# Mutational analysis of a minibinder against a Polyangiaceae kinase

A lone histidine sits on a helix beside leucines, isoleucines and valines at the binding site of the target, a serine/threonine protein kinase from Polyangiaceae. The binder is a 65-residue miniprotein. All structures and effects on binding are computed, and none has been tested experimentally.

Target sequence: MTQRTPPAFNIPVTREEDRFACAAEGAQIARWAGLSDRAQHEIAIAIAELVSNAVRHGGGGTISIRAIREEAPSGSGRWGVEVIVRDSGPGLDPRLITVDDSGPKSDRSPSSSSSARLVPRMPGQGLGVGLGAVHRLMSSVIIRSSPGVSTEVIAVKWK

Starting binder sequence: PSKDLERLKITIETKKGKPVEIEFDVVPKGKIEVAKKAIKNILGLDPDDYDVTQDGNEVIFRKKQ

Co-folded model of the target and the binder:
């Protein structure tokens, strides 16, 4: 009987300590996929940062880690690791990424950015810092967020 | 949940050939300014270090030099 089903790991994350188990599982899945020791380590770091970010700033969420096979027309068929984290938070503040400042007080002098006034205080270091490291360590990163919708981060590292 | 949003795709090209994509559903307005704020606030990148171009709903950042 062969192990044809790629390994996967999928759990809720609710505490900072969850990052350790998630990172370890990510490294093990990367090992199964044939990634180098360095790539295993980098994936573990990226996962720890994603989980910590989801717990600290998203109120917790879920993580999915699985081995995947590249479906390239080039025929290489490389293995890789896919990490998906969805937080339970309200999504990114729309005022951080919108420029709709034609608000009801158009008599206000434009000397100060109105988008800066619309942005509630949020810990930019938590979200931005963690995702910056993921950007540097993974092969690809997709961040999906909408106002009132949770944030989803999809990161892949290929062999 | 609003369906009046438009998809904004932000691509950051790196010297190592590993582009990063950020996709957001946003109210359509000033996509370059939105994208600059997004890379700064989300990734901690300084938009002034990049040449920025827009192609429809995609904004592309290319590191200067």

In the starting model, the binder's second strand pairs with the target strand carrying V141 and I143. The binder's helix meets target I97, V99 and L131. Each variant is made from and compared with the template, the best design so far. Mutated positions always belong to the binder.

## 1. L to G at position 43

When L to G at position 43 is introduced into the template, predicted binding is weakened. Binder L43 rests against target L131 from the helix, whereas the glycine variant has no reliable bound arrangement. Glycine removes the nonpolar side chain and favors helices poorly, and either effect could explain the loss.

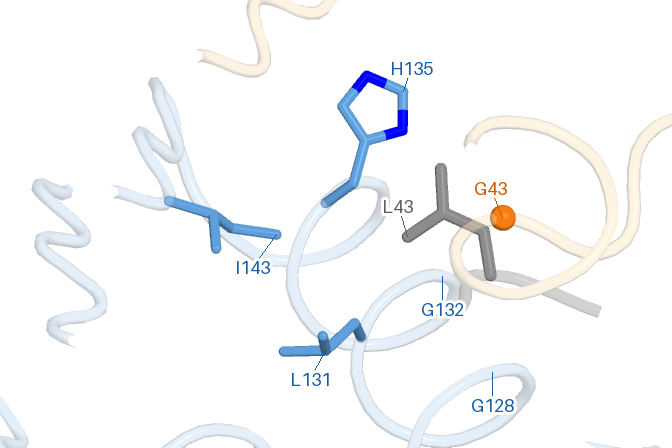
L to G at position 43 near target L131, G132 and H135, with the old side chain in gray, the new in orange and target residues in blue. Here and below, any dashes link polar atoms that lie close in one sampled model; the description keeps to bonds found in a majority of the models.

## 2. F to I at position 24

If F to I at position 24 were made, binding would probably be about the same. Binder F24, on the pairing strand, contacts target L92, I97 and S145, and isoleucine keeps the contacts with I97 and S145. The aromatic ring appears dispensable, but the template retains F24.

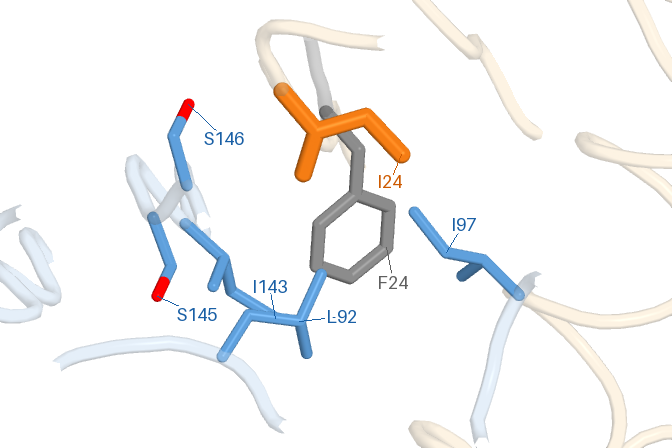
F to I at position 24, with target L92, I97 and S145.

## 3. L to V at position 5, E to R at position 33 and I to P at position 42

Here these three mutations are examined together, and predicted binding is diminished. In the template, binder L5 in a loop grazes target P147, while helix residues E33 and I42 respectively brush target V99 and lie against target L131. The variant cannot be placed with confidence. Proline may disrupt the helix, although its effect is not isolated.

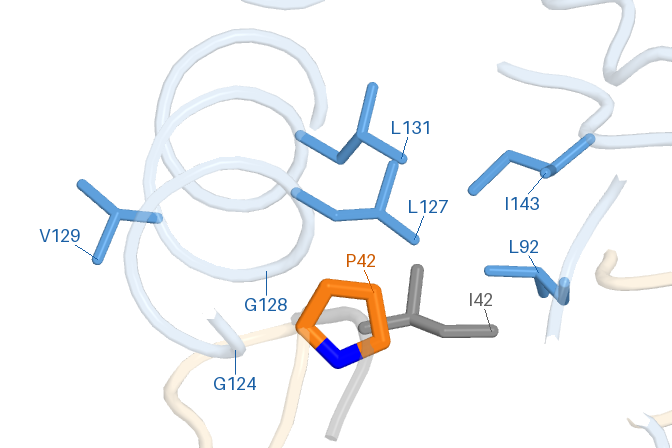
I to P at position 42, with the variant laid onto the earlier design's pose near target L92, V129 and L131.

## 4. E to P at position 21, F to M at position 24 and V to A at position 34

The predicted affinity of this triple variant decreases. Binder E21 forms backbone hydrogen bonding with target V141, F24 contacts target L92, I97 and S145, and V34 meets target I97 and V99. No dependable complex emerges after mutation. Proline lacks the amide hydrogen used in strand pairing and alanine offers less nonpolar surface, but the contributions cannot be separated.

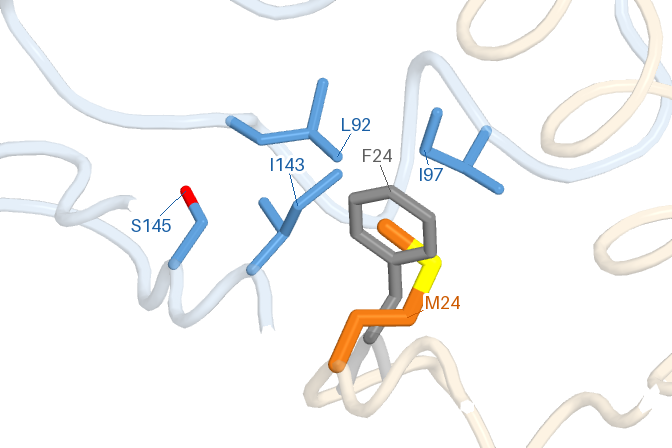
F to M at position 24, with target L92, I97, I143 and S145.

## 5. I to N at position 42

In the variant with I to N at position 42, modeled recognition of the target is poorer. The isoleucine lies against target L131, and with asparagine the binding mode becomes uncertain. A polar amide is probably a poor substitute for a large aliphatic group beside this leucine.

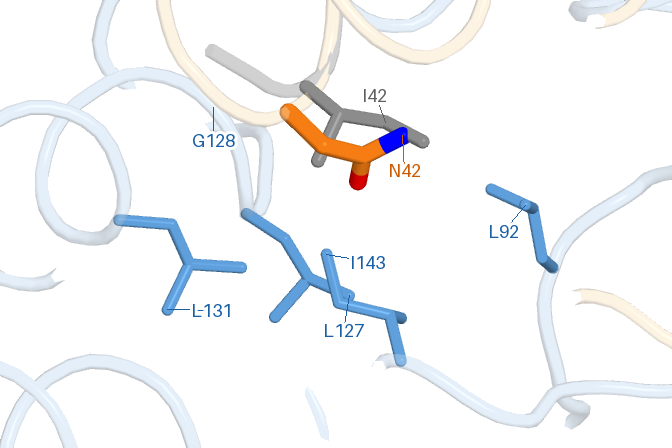
I to N at position 42, with target L92, L127 and L131.

## 6. L to Y at position 5, I to N at position 42 and G to H at position 44

When these mutations enter the template together, predicted binding is weakened. Binder L5 has only a marginal contact with target P147, loop residue G44 has no persistent contact, and I42 meets target L131. The variant again lacks a well-defined position on the target. Asparagine at 42 is unfavorable alone, so little can be concluded about the other mutations.

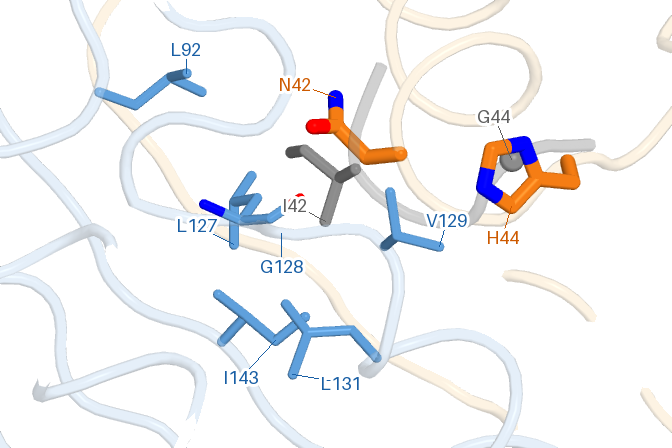
I to N at position 42 and G to H at position 44, with target L127, V129 and L131.

## 7. T to F at position 14, I to Q at position 22 and K to R at position 37

If these three mutations were made, binding would probably be compromised. Binder T14, on the first strand, has no lasting target contact. I22 sits against target I143, and K37 on the helix skims target L96, T98 and V99. The variant yields no convincing complex. A polar glutamine facing target I143 is a plausible cause, but it is not tested alone.

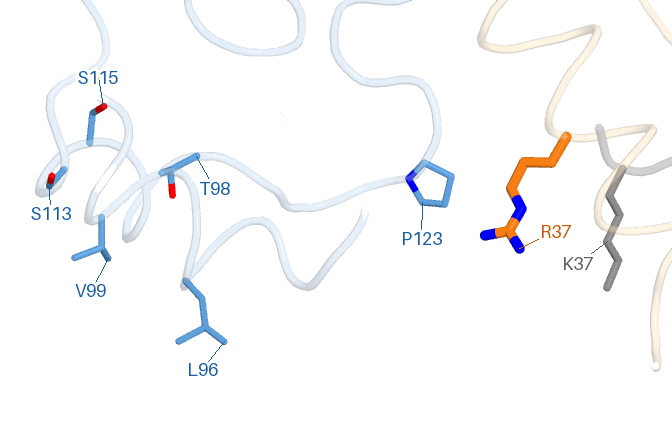
K to R at position 37, with target L96, T98 and V99.

## 8. L to H at position 43

Here L to H at position 43 is examined, and predicted binding is diminished by it. The leucine's contact with target L131 gives way to an uncertain binding mode. With the glycine result, this suggests that the position needs aliphatic surface, which a polar ring does not supply.

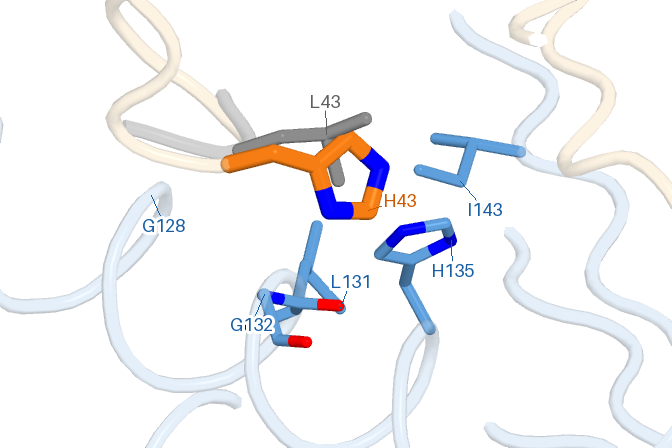
L to H at position 43, with the variant laid onto the earlier design's pose near target L131 and H135.

## 9. V to I at position 34

With V to I at position 34, predicted affinity increases. The valine contacts target I97 and V99, while the isoleucine contacts only I97. Elsewhere, binder L5 settles against target P94, and binder R7 gains hydrogen bonds to target S146 and the backbone of S145. The extra carbon may adjust how the helix sits on the nonpolar patch, allowing these distant gains. This variant becomes the template.

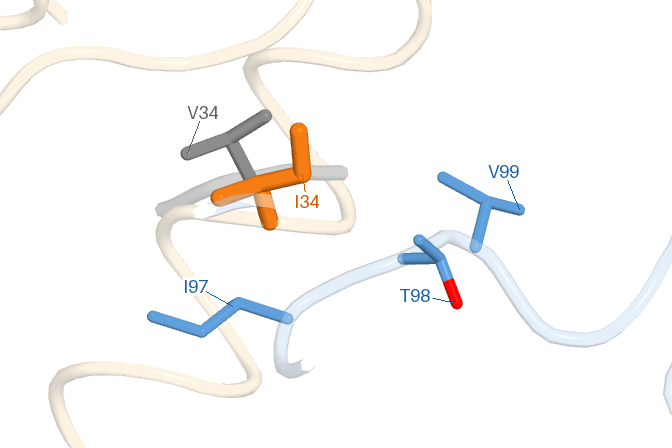
V to I at position 34, with target I97, T98 and V99.

## 10. I to A at position 42

In the variant with I to A at position 42, modeled recognition is poorer. Alanine keeps the template's backbone hydrogen bond with target L131 but loses the side-chain packing there. Binder K18 gains a hydrogen bond to the backbone of target R136, and binder I22 and A38 reach target P123, apparently without compensating. As with asparagine, the likely deficit is nonpolar bulk.

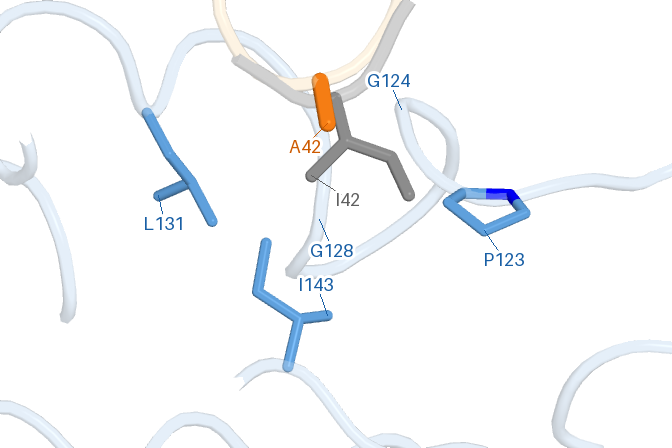
I to A at position 42, with target P123, L131 and I143.

## 11. E to I at position 21

When E to I at position 21 is introduced, predicted binding improves. Both residues form backbone hydrogen bonds with target V141 and I143 and lie against target I142, so the contacts alone do not explain the gain. Isoleucine favors strand geometry and is probably a better neighbor for I142 than a charged glutamate. The mutation is carried forward.

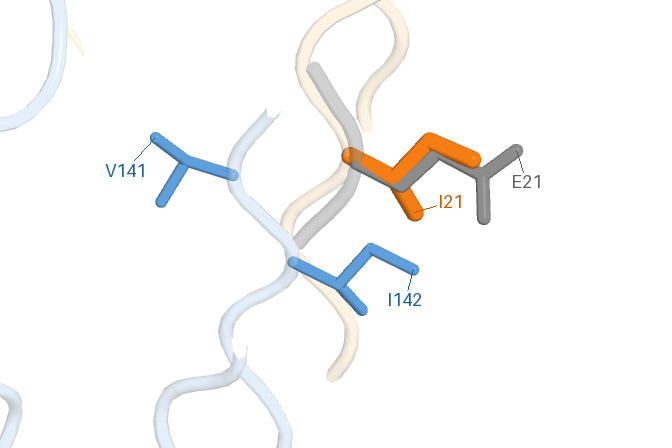
E to I at position 21, with target V141 and I142.

## 12. P to Y at position 19

If P to Y at position 19 were made, binding would probably be essentially unchanged. The proline, early in the pairing strand, only grazes target V141, whereas the tyrosine forms a backbone hydrogen bond with it. The binder shifts, and its K18 bonds to the backbone of target R136. These additions bring no clear advantage, and the template keeps P19.

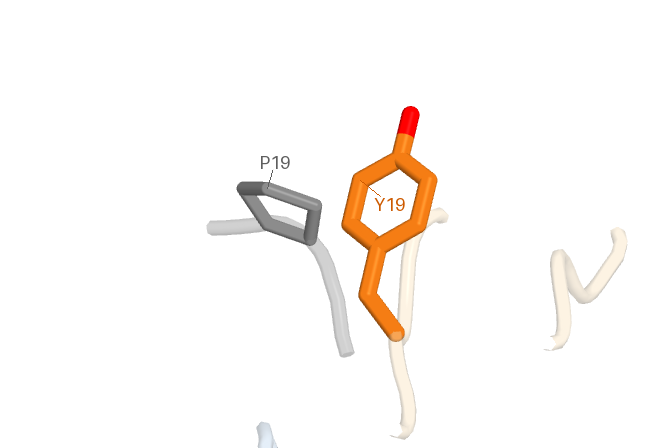
P to Y at position 19, with no target residue close enough to be drawn.

## 13. V to P at position 27

Here V to P at position 27 is examined, and predicted binding is enhanced by it. In this loop after the pairing strand, valine makes only slight contact with target P94. Proline rests against it, and binder V26 now does too. The ring may hold the loop in a shape that suits this surface. P27 joins the template.

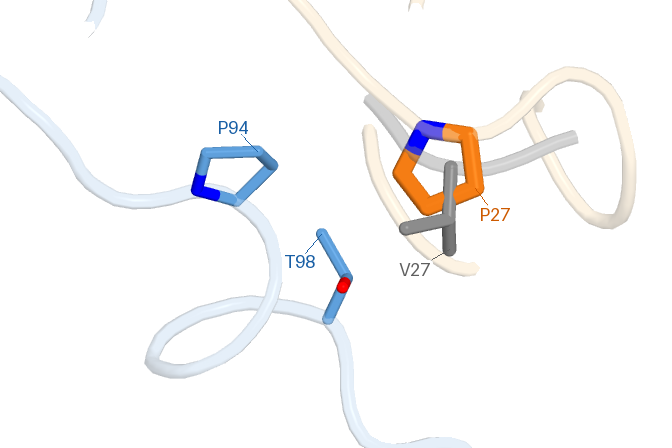
V to P at position 27, with target P94 and T98.

## 14. A to I at position 38

With A to I at position 38, predicted affinity decreases sharply. The alanine, on the helix, lightly touches target I97, but the isoleucine has no stable target contact. Binder R7 loses its hydrogen bonds to target S145 and S146, and binder I21 loses its packing with target I142, although binder D25 gains a hydrogen bond and packing with S146. The branched side chain may be too large here and disturb the wider fit.

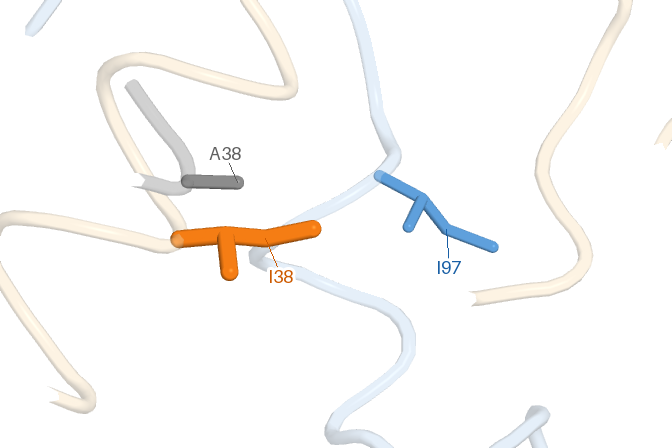
A to I at position 38, with target I97.

## 15. T to L at position 14, P to Y at position 19 and F to S at position 24

In this triple variant, modeled recognition of the target is better. Binder L14 brushes target H135, where threonine had no steady partner. Y19 replaces proline's marginal contact with backbone hydrogen bonds to target S139 and V141, and lies against target S140. S24 trades phenylalanine's packing with target L92, P94, I97 and S145 for a hydrogen bond to the S145 backbone.

The binder shifts. Its V20 meets target V141, and its D25 forms hydrogen bonds with target S146 while leaving target P147. Binder R7 loses its bonds to target S145 and S146. Longer strand pairing may underlie the gain, but Y19 alone was neutral in an earlier template, and no single mutation can be credited. All three are carried forward.

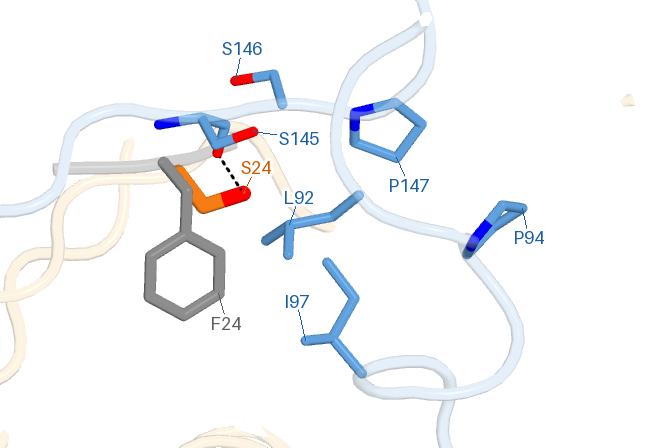
F to S at position 24, with target L92, P94, I97 and S145.

## 16. E to V at position 6

When E to V at position 6 is introduced, predicted binding is weakened. Neither residue, on the first strand, contacts the target consistently. However, binder K18 loses its packing and Y19 its backbone hydrogen bond with target S139. The effect appears indirect, and its route is unclear. The template retains E6.

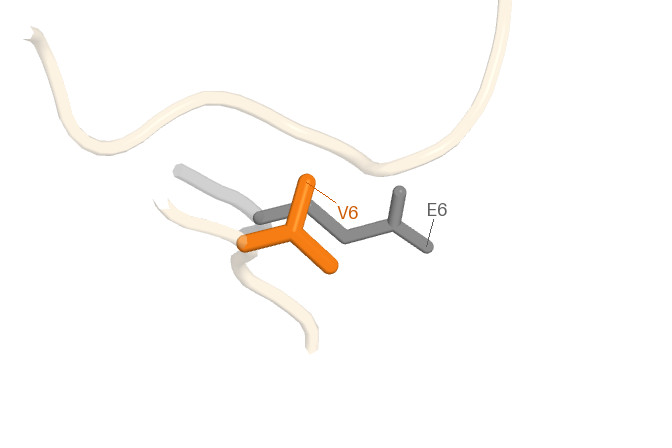
E to V at position 6, with no target residue close enough to be drawn.

## 17. F to L at position 61

If F to L at position 61 were made, binding would probably be compromised. Neither side chain, on the fourth strand, has a lasting target contact, and binder L14 actually gains packing with target H135. The contacts do not explain the loss, though the smaller residue may support the binder's fold less well. F61 is retained.

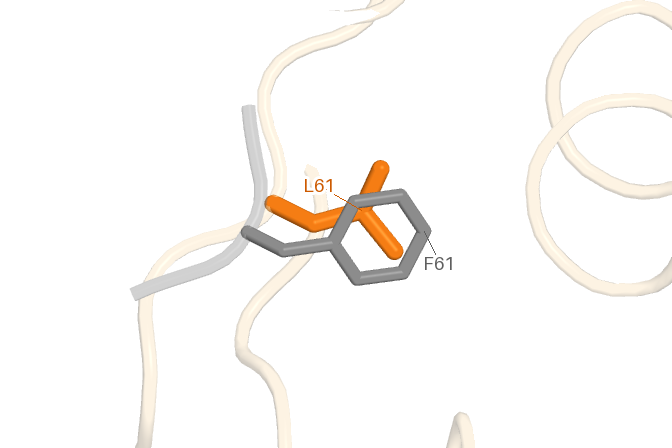
F to L at position 61, with no target residue close enough to be drawn.

## The resulting design

The best design is variant 15, which differs from the start by L14, Y19, I21, S24, P27 and I34. Its predicted binding is far better than the starting binder's, and its interface is modeled with confidence.

Final binder sequence: PSKDLERLKITIELKKGKYVIIESDVPPKGKIEIAKKAIKNILGLDPDDYDVTQDGNEVIFRKKQ

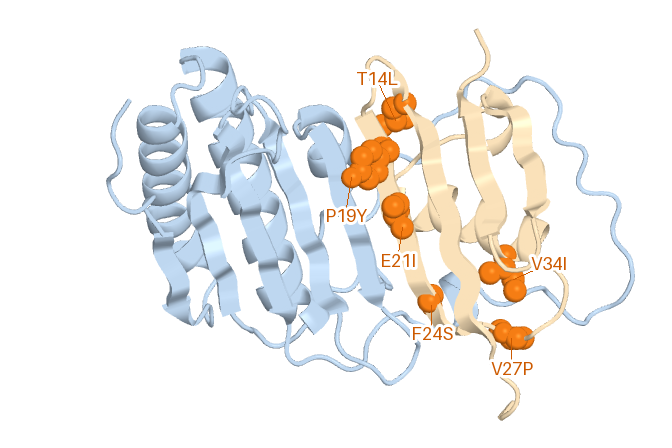
The final complex, with the target in pale blue, the binder in pale orange and side chains that differ from the start as orange spheres.

## What the target favors

The predictions favor a binder strand, positions 19 to 23, that pairs with the target backbone from S139 to S145. Nonpolar V20, I21 and I22 cover target H135 and V141 to I143, while binder E23 forms a salt bridge with target R144. Hydrogen bonds secure the ends, from binder K18 to target R136 and from binder S24 and D25 to target S145 and S146. Position 24 needs no aromatic ring, and proline suits the loop at 27.

On the helix, the models favor large aliphatic residues at 34, 42 and 43. In the final complex, I34 meets target I97 and V99, I42 meets target L92 and V129, and L43 joins binder L45 against target H135. Binder K37 and N41 bond to the backbone of target T98 and L96.

The predictions argue against small or polar residues at 42 and 43 and, most strongly, against enlarging A38 to isoleucine. Proline at 21 or 42 and glutamine at 22 are suspect, though tested only in combinations. Binder E6 and F61 are best kept even though neither has a steady contact with the target.